# Reshaping an antibody against a winged helix domain

The target is an ArnR1-like winged helix-turn-helix domain-containing protein from unclassified Nitrososphaerota.

Target sequence: MVHNNATVTDTLAIILASATGKGVSDKEIMSRTHLSYNYLLRYLTVLFQNVLIEYDESTNLLTTSEKGKRLLVTCKEIRKFIH

Starting antibody Fv, with heavy (HC) and light (LC) chains each numbered sequentially: VH: EVQLQESGPSLVKPSQTLSLTCSVTGDSVTSGYWSWIRKFPGNKLEYMGYILTDGRAYYHPSLKSRISITRDTSKNQYYLQLNSVTTEDTATYYCARGDQEYWGQGTSVTVSS VL: DIVLTQSPATLSVTPGDSVSLSCRASQSYEYNVHWYQQKSHESPRLLIKYTSELLSGIPSRFSGSGSGTDFTLSINSVETEDFGMYFCQQNYPYRYTFGGGTKLEIK

The two are predicted to dock like this:
Amino acid sequence: MVHNNATVTDTLAIILASATGKGVSDKEIMSRTHLSYNYLLRYLTVLFQNVLIEYDESTNLLTTSEKGKRLLVTCKEIRKFIH
Amino acid sequence: EVQLQESGPSLVKPSQTLSLTCSVTGDSVTSGYWSWIRKFPGNKLEYMGYILTDGRAYYHPSLKSRISITRDTSKNQYYLQLNSVTTEDTATYYCARGDQEYWGQGTSVTVSS
Amino acid sequence: DIVLTQSPATLSVTPGDSVSLSCRASQSYEYNVHWYQQKSHESPRLLIKYTSELLSGIPSRFSGSGSGTDFTLSINSVETEDFGMYFCQQNYPYRYTFGGGTKLEIK
């Protein structure tokens, strides 16, 4: 049984990290996060609204924005404070 | 409370550009995202596009070659431009906050010679 | 890319009847739909988010259900103020699509 108790912050970070390089599909993110598609869509909505993730219409791929990459760095720094 | 109000011409000639304004009160156009939606005769809705917190806009693929959504943060307004209109663009145009809980009242636009 | 098909196109009922409106998505992934009501000469009103989450202030006679490709809006005991158009919408940030609508009208 794998852990499914990741915090909202941890889940957002996994999604953003998944898309930091070459773009990924929402199906690939779903596979990596073990989220149901319903819950993935809720996270993607928040990320997109805040311009943390971008969508390429020509490839149907998602890519973490520069703002999203900066948030990932901040999240890693915050986690260091709470261990 | 959030309020949205569309304004612009009610009649536009074919081949011209349709320009509409959405005035927002009770919220900032720099928070969340803001949409344009239209309703055709015959009661079909089309989501036209939206503008994000950083000013980038995303559009329905069928409109991408002739649509532009922009904003003026100092006036707390955002805008629709639709180029090269035809009679097929006759519709009621709505602005809406991105979560679509708040809509303008709609403005009827007829494209006719 | 995603098509939402609503049926029936028109549903004629008497106040007090209970009804179900159908929305079918063209792809097999688990999507959520949102449901909107639009009465004559009014703007659309969001009723239900994420398939089954009723918005505050919406009467409890409205409910939503479904999964996969098939979604339903149910109205238990239709009131006279409920007549109008009903639309489903898929609310994915880059794949916004409305269904063609169902007209609920008095018999």

All structures here are computed rather than measured, so read every effect on binding as a prediction.

## 1. What does LC Tyr29Glu do?

LC Tyr29 sits in CDR-L1, with unknown contacts because the starting design cannot be placed reliably on the target. The replacement is predicted to weaken binding and is dropped. The mutant also lacks a dependable pose, leaving the reason open.

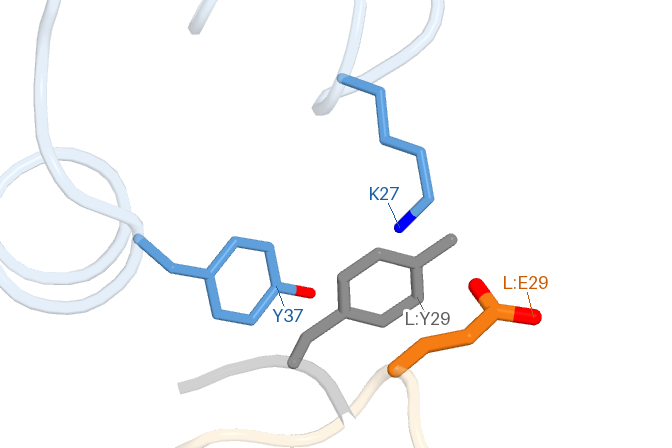
LC Tyr29Glu with target Lys27 and Tyr37, showing the old side chain in gray, the new one in orange and target residues in blue. Dashes in these pictures mark polar contacts in a single prediction; the description keeps to bonds found in a majority of the models.

## 2. How do LC Tyr31Ile and Tyr92Asn fare together?

These tyrosines, in CDR-L1 and CDR-L3 respectively, have no assignable contacts either. Predicted affinity increases, making this the best design so far.

A defined pose emerges: LC Ile31 rests against target Tyr37, while LC Asn92 hydrogen-bonds to that tyrosine and touches target Leu41. Smaller side chains may let both loops approach this helix, though neither replacement can be credited alone.

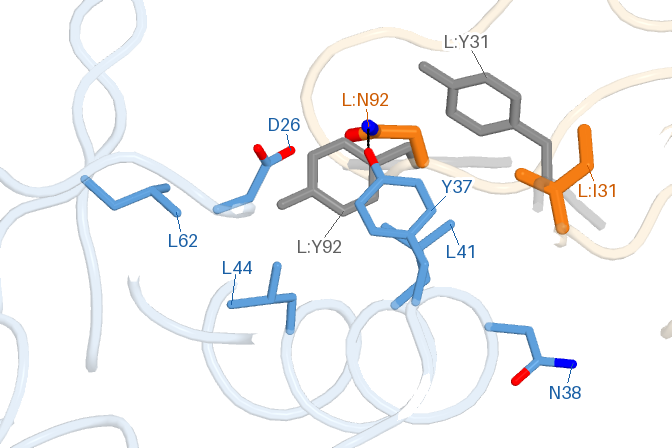
LC Tyr31Ile and Tyr92Asn with target residues including Tyr37, Asn38 and Leu41.

## 3. What happens with LC Asn32Asp?

In CDR-L1, LC Asn32 only grazes target Asn38 and Arg42. The calculation favors the replacement, and it is kept. LC Asp32 forms a salt bridge with target Arg42. Aspartate is nearly the same size as asparagine, so the complementary charge is the likely benefit.

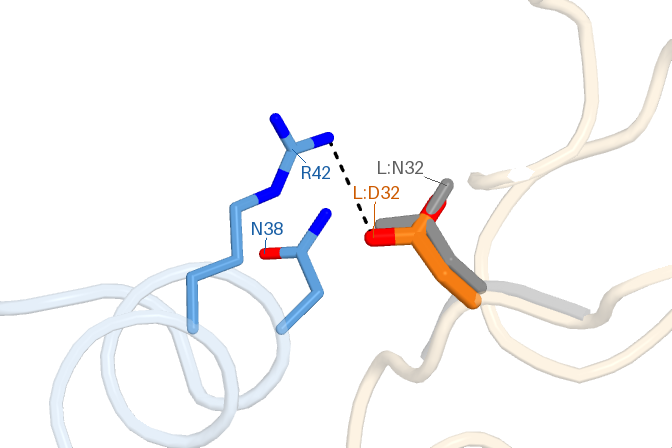
LC Asn32Asp with target Asn38 and Arg42.

## 4. What is the effect of LC Arg95Met?

LC Arg95, in CDR-L3, hydrogen-bonds to Tyr55 on a target strand. Methionine is predicted to be damaging, so arginine stays.

LC Met95 finds no lasting partner, and LC Tyr94 loses target Leu62, although LC Asp32 gains contact with target Asn38. Methionine's side chain cannot donate the hydrogen bond, which may help hold this loop in place.

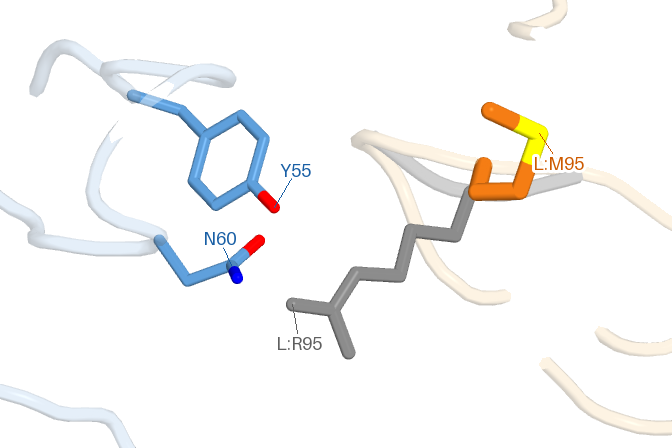
LC Arg95Met with target Tyr55 and Asn60.

## 5. What comes of HC Leu52Val with LC Tyr29Glu and Leu55Glu?

HC Leu52 in CDR-H2 touches target Val51, and LC Tyr29 now lies against target Lys27, Met30 and Tyr37. LC Leu55 in CDR-L2 has no consistent contact. Predicted affinity decreases sharply, and the mutant is discarded.

HC Val52 keeps target Val51, while LC Glu55 stays unengaged. LC Glu29 retains target Tyr37 and forms a salt bridge with Lys27, but loses Met30. Elsewhere, LC Arg95 gains a salt bridge to target Asp26, while HC Tyr58 loses its packing and backbone hydrogen bond with target Tyr55. The losses may outweigh the new charge pairs.

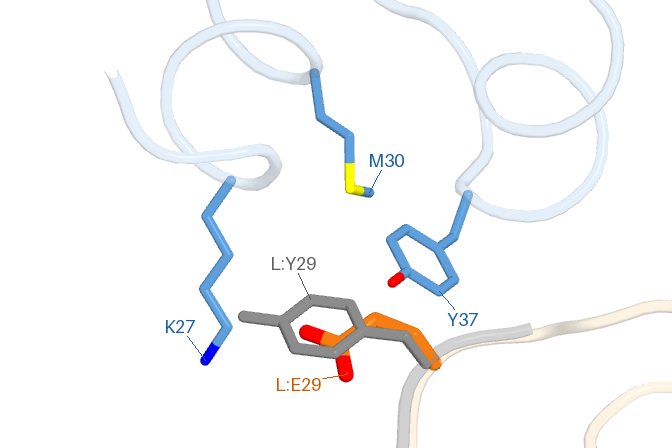
LC Tyr29Glu with target Lys27, Met30 and Tyr37.

## 6. What about LC Tyr29Leu and Tyr50Gln?

LC Tyr29 contacts target Lys27, Met30 and Tyr37, while LC Tyr50 in CDR-L2 leans on target Arg42. The pair is strongly disfavored by the calculation and is not kept. No reliable pose remains. Losing the broad aromatic faces may be responsible, but the two effects cannot be separated.

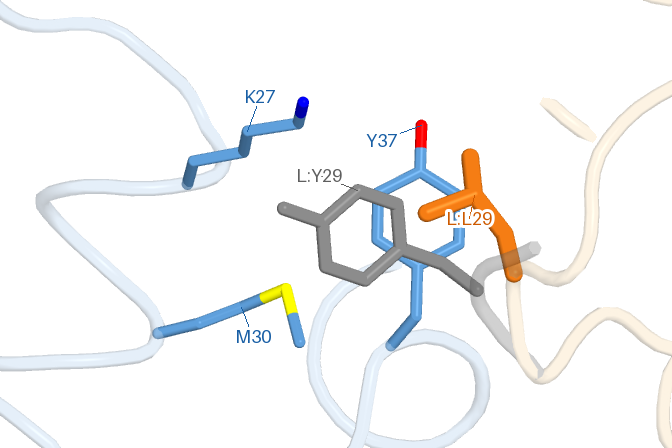
LC Tyr29Leu with target Lys27, Met30 and Tyr37.

## 7. How does the design respond to LC Pro93Val?

LC Pro93 in CDR-L3 nestles against Leu44, Thr45 and Phe48 on the target helix. Valine is predicted to weaken binding greatly, so proline remains. The mutant has no convincing placement on the target. Since valine is also nonpolar, proline's compact ring and backbone constraint probably matter more than hydrophobicity alone.

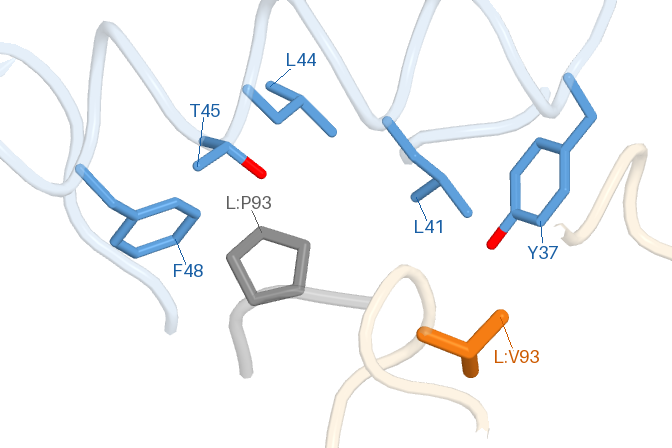
LC Pro93Val overlaid on the earlier design's pose, with target residues including Leu44, Thr45 and Phe48.

## 8. What follows from HC Val29Ile, Asp99Val and Glu101Leu?

Neither HC Val29 in CDR-H1 nor the two acidic CDR-H3 residues touch the target steadily. The combination is predicted to be advantageous and becomes the best design so far.

Of the new residues, only HC Val99 reaches the target, brushing Gln49. Target Phe48 now meets HC Tyr50 instead of LC Pro93. These contacts explain little, though removing negative charge near a partly nonpolar surface might help.

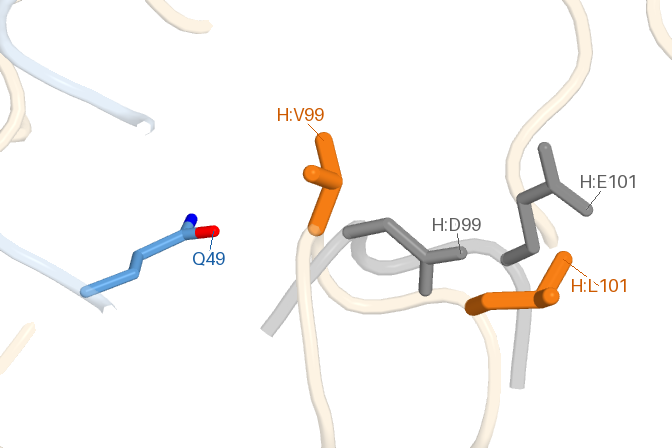
HC Asp99Val and Glu101Leu with target Gln49.

## 9. How does HC Tyr58Phe combine with LC Asp32Trp and Tyr94Ser?

HC Tyr58 in CDR-H2 touches target Phe48 and Tyr55, and LC Asp32 pairs with target Arg42. LC Tyr94 in CDR-L3 hydrogen-bonds to target Asp26 and sits among target Phe48, Tyr55 and Leu62.

The mutant is predicted to be severely damaging and is set aside. Its pose is uncertain, plausibly because bulky tryptophan cannot supply the salt bridge and serine cannot fill a tyrosine's space.

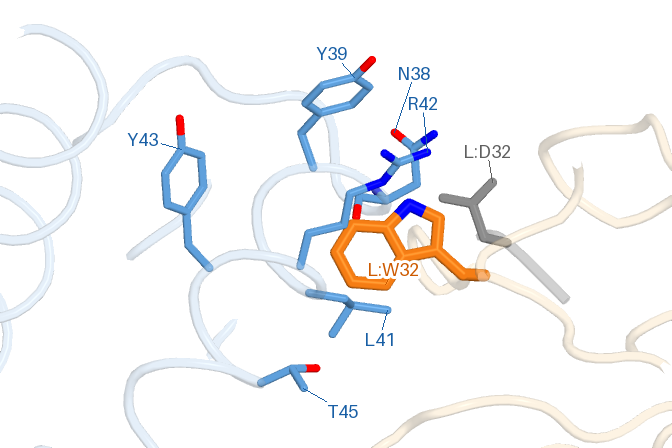
LC Asp32Trp overlaid on the earlier design's pose, with target residues including Asn38, Leu41 and Arg42.

## 10. What do HC Asp54Ser and Leu101Asp do alongside LC Tyr29Glu?

HC Asp54 in CDR-H2 touches target Val51, HC Leu101 has no stable partner, and LC Tyr29 covers target Lys27, Met30 and Tyr37. Predicted affinity decreases steeply, leaving the best design so far unchanged.

HC Ser54 keeps target Val51, HC Asp101 remains unengaged, and LC Pro93 regains target Phe48. LC Glu29 again keeps target Tyr37, loses Met30 and bridges to Lys27. The contacts do not account for so large a drop; returning negative charge to CDR-H3 is one possible cause.

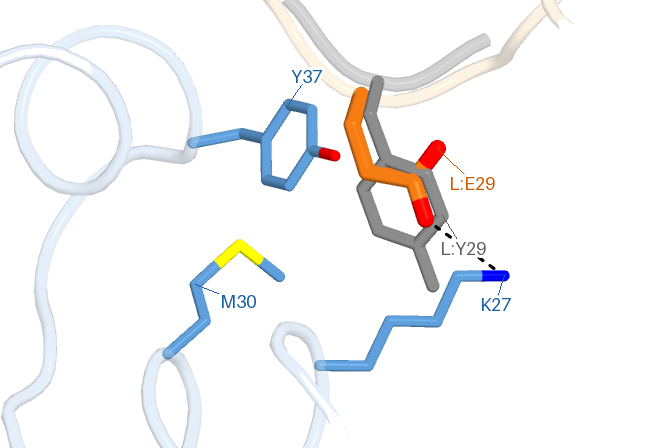
LC Tyr29Glu with target Lys27, Met30 and Tyr37.

## 11. Where do HC Thr53Ile and LC Tyr50Trp lead?

HC Thr53 in CDR-H2 skims target Gln49 and Val51, while LC Tyr50 rests on target Arg42. The replacements are predicted to be tolerated, with essentially no change, and are not adopted.

HC Ile53 settles against target Asn50 and Val51, and LC Trp50 preserves the contact with target Arg42, suggesting that either aromatic side chain can serve there.

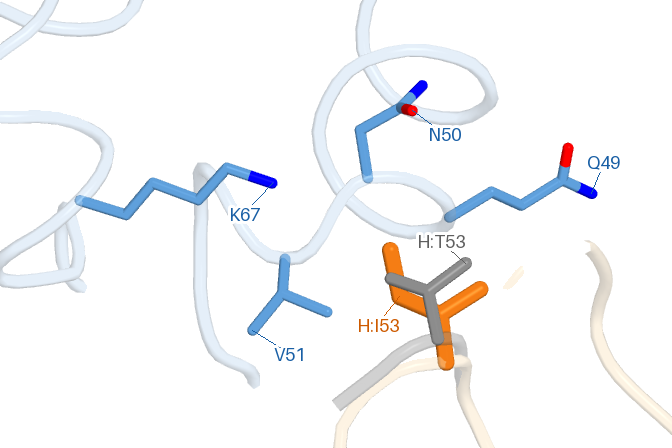
HC Thr53Ile with target Gln49, Asn50, Val51 and Lys67.

## 12. What happens with HC Tyr33Arg and LC Pro93Tyr?

HC Tyr33 in CDR-H1 lies against target Gln49 and hydrogen-bonds to it, while LC Pro93 touches target Leu44 and Thr45. The calculation heavily disfavors this mutant, and it is dropped. No trustworthy pose is found. As with valine earlier, losing proline may disturb CDR-L3, although the new arginine could also contribute.

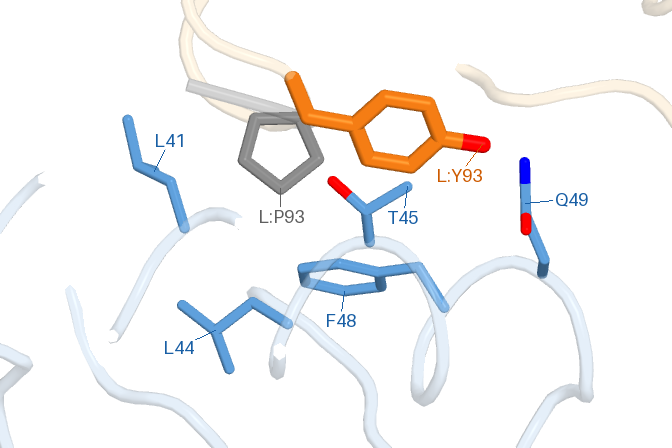
LC Pro93Tyr with target residues including Leu44, Thr45 and Phe48.

## 13. How does HC Tyr58Phe fare with LC Asn91Val and Arg95Asn?

HC Tyr58 contacts target Phe48 and Tyr55. In CDR-L3, LC Asn91 touches target Leu41, and LC Arg95 hydrogen-bonds to target Tyr55 and Asn60. Together the replacements are predicted to weaken binding substantially, and none is kept.

The pose becomes unresolved. Asparagine may be too short to reach arginine's partners, consistent with the methionine result, but the other replacements remain suspects.

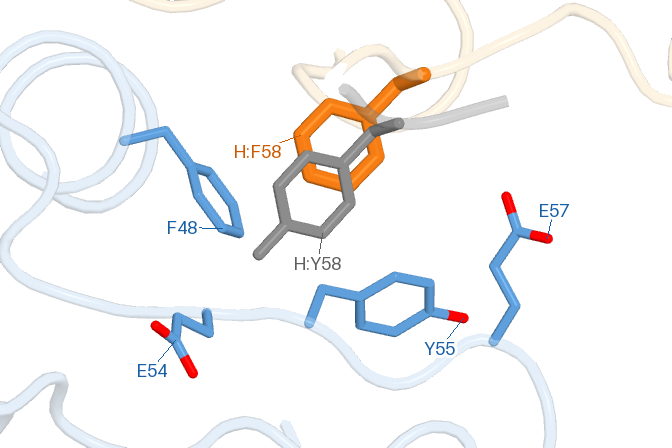
HC Tyr58Phe with target Phe48, Glu54, Tyr55 and Glu57.

## 14. What comes of HC Leu52Val and Gly98Leu with LC Tyr29Glu?

HC Leu52 touches target Val51, HC Gly98 in CDR-H3 has no persistent contact, and LC Tyr29 meets target Lys27, Met30 and Tyr37. Predicted affinity increases greatly, and this becomes the best design so far.

The antibody shifts on the target. HC Val52 now meets target Glu54, and LC Glu29 keeps only target Tyr37. HC Tyr33 leaves target Gln49 to lie against Phe48 and Val51 and hydrogen-bond to the Ile53 backbone, while HC Tyr50 releases target Phe48.

HC Leu98 has no steady contact but may reshape its loop. It is never tested alone, however, and the other two replacements appear in disfavored mutants, so the gain belongs to the combination in this background.

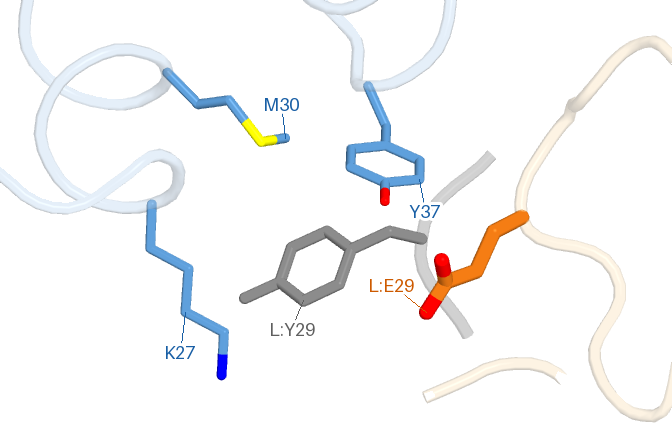
LC Tyr29Glu with target Lys27, Met30 and Tyr37.

## 15. What is the effect of HC Tyr50Arg and Val99Arg with LC Asn91Lys?

HC Tyr50 in CDR-H2 hydrogen-bonds to the backbone of target Tyr55, HC Val99 rests on target Phe48 and Gln49, and LC Asn91 hydrogen-bonds to target Asn38. The mutant is predicted to be highly damaging and is rejected.

HC Arg50 keeps the backbone bond and adds a salt bridge to target Glu57. However, HC Arg99 retains only target Phe48, and LC Lys91 merely grazes target Leu41 and Thr45. HC packing against target Ile53 and Glu54 is also lost. Long, charged side chains probably fit this close interface poorly.

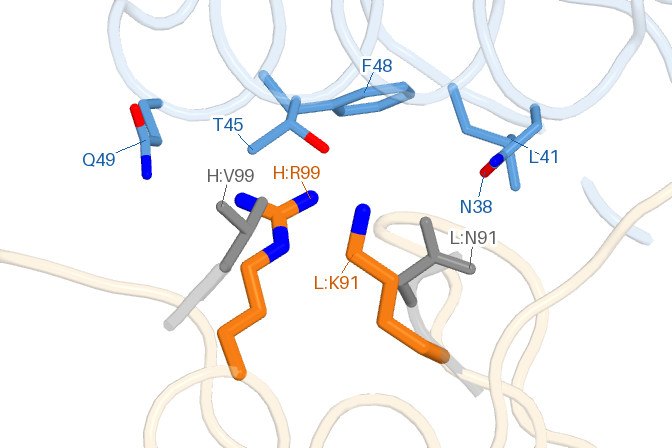
HC Val99Arg and LC Asn91Lys with target Asn38, Leu41, Thr45, Phe48 and Gln49.

## 16. What do HC Gly32Tyr and Tyr59Leu change?

HC Gly32 in CDR-H1 brushes target Val51, and HC Tyr59 in CDR-H2 skims target Glu57 and Ser58. Predicted affinity is about the same, so the pair is not carried forward.

HC Tyr32 only lightly touches target Gln49 and Val51, HC Leu59 has no regular partner, and HC Lys64 loses its packing against target Ser58. Both replaced positions appear peripheral.

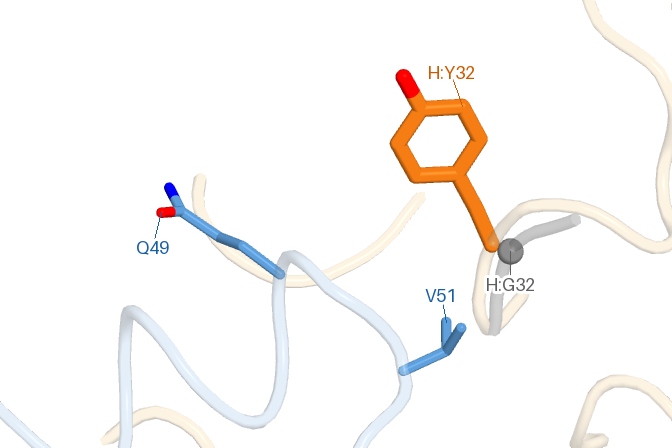
HC Gly32Tyr with target Gln49 and Val51.

## What does this target want from a binder?

Mutant 14 is the overall best, with predicted binding far stronger than at the start. It carries HC Val29Ile, Leu52Val, Gly98Leu, Asp99Val and Glu101Leu, plus LC Tyr29Glu, Tyr31Ile, Asn32Asp and Tyr92Asn.

Final sequence: VH: EVQLQESGPSLVKPSQTLSLTCSVTGDSITSGYWSWIRKFPGNKLEYMGYIVTDGRAYYHPSLKSRISITRDTSKNQYYLQLNSVTTEDTATYYCARLVQLYWGQGTSVTVSS VL: DIVLTQSPATLSVTPGDSVSLSCRASQSEEIDVHWYQQKSHESPRLLIKYTSELLSGIPSRFSGSGSGTDFTLSINSVETEDFGMYFCQQNNPYRYTFGGGTKLEIK

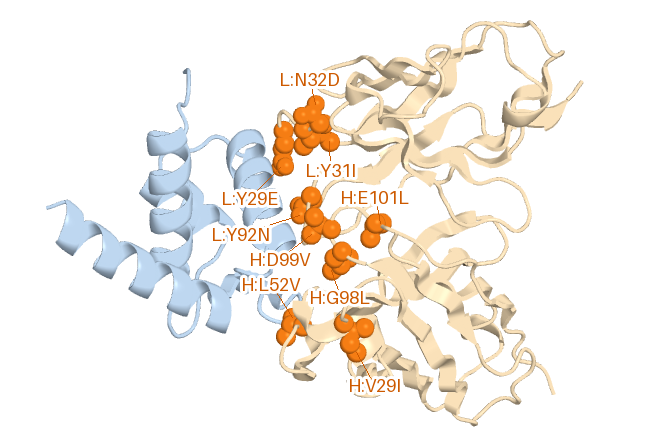
The final complex, with the target pale blue, the binder pale orange and side chains that differ from the start as orange spheres.

Along the target helix, the predictions favor acidic LC Asp32 and an aromatic residue at LC 50 beside target Arg42, with compact LC Ile31 and polar LC Asn92 at target Tyr37. CDR-L3 supplies rigid Pro93 against target Leu44, Thr45 and Phe48. Aromatic LC Tyr94 fills the neighboring hydrophobic patch, and LC Arg95 reaches target Asp26, Tyr55 and Asn60.

Along the target strand, the favored model has HC Tyr33 and Tyr50 hydrogen-bonding to the backbone, and HC Arg56 and Tyr58 engaging target Glu54. It also has a more nonpolar CDR-H3, with HC Val99 against target Phe48 and Gln49.

The predictions argue against replacing LC Pro93 or Arg95 and, less directly, against stripping aromatic rings from LC 50 and 94 or putting charge back into CDR-H3. They also discourage trading packing for salt bridges, since several mutants gain a charge pair yet lose predicted affinity.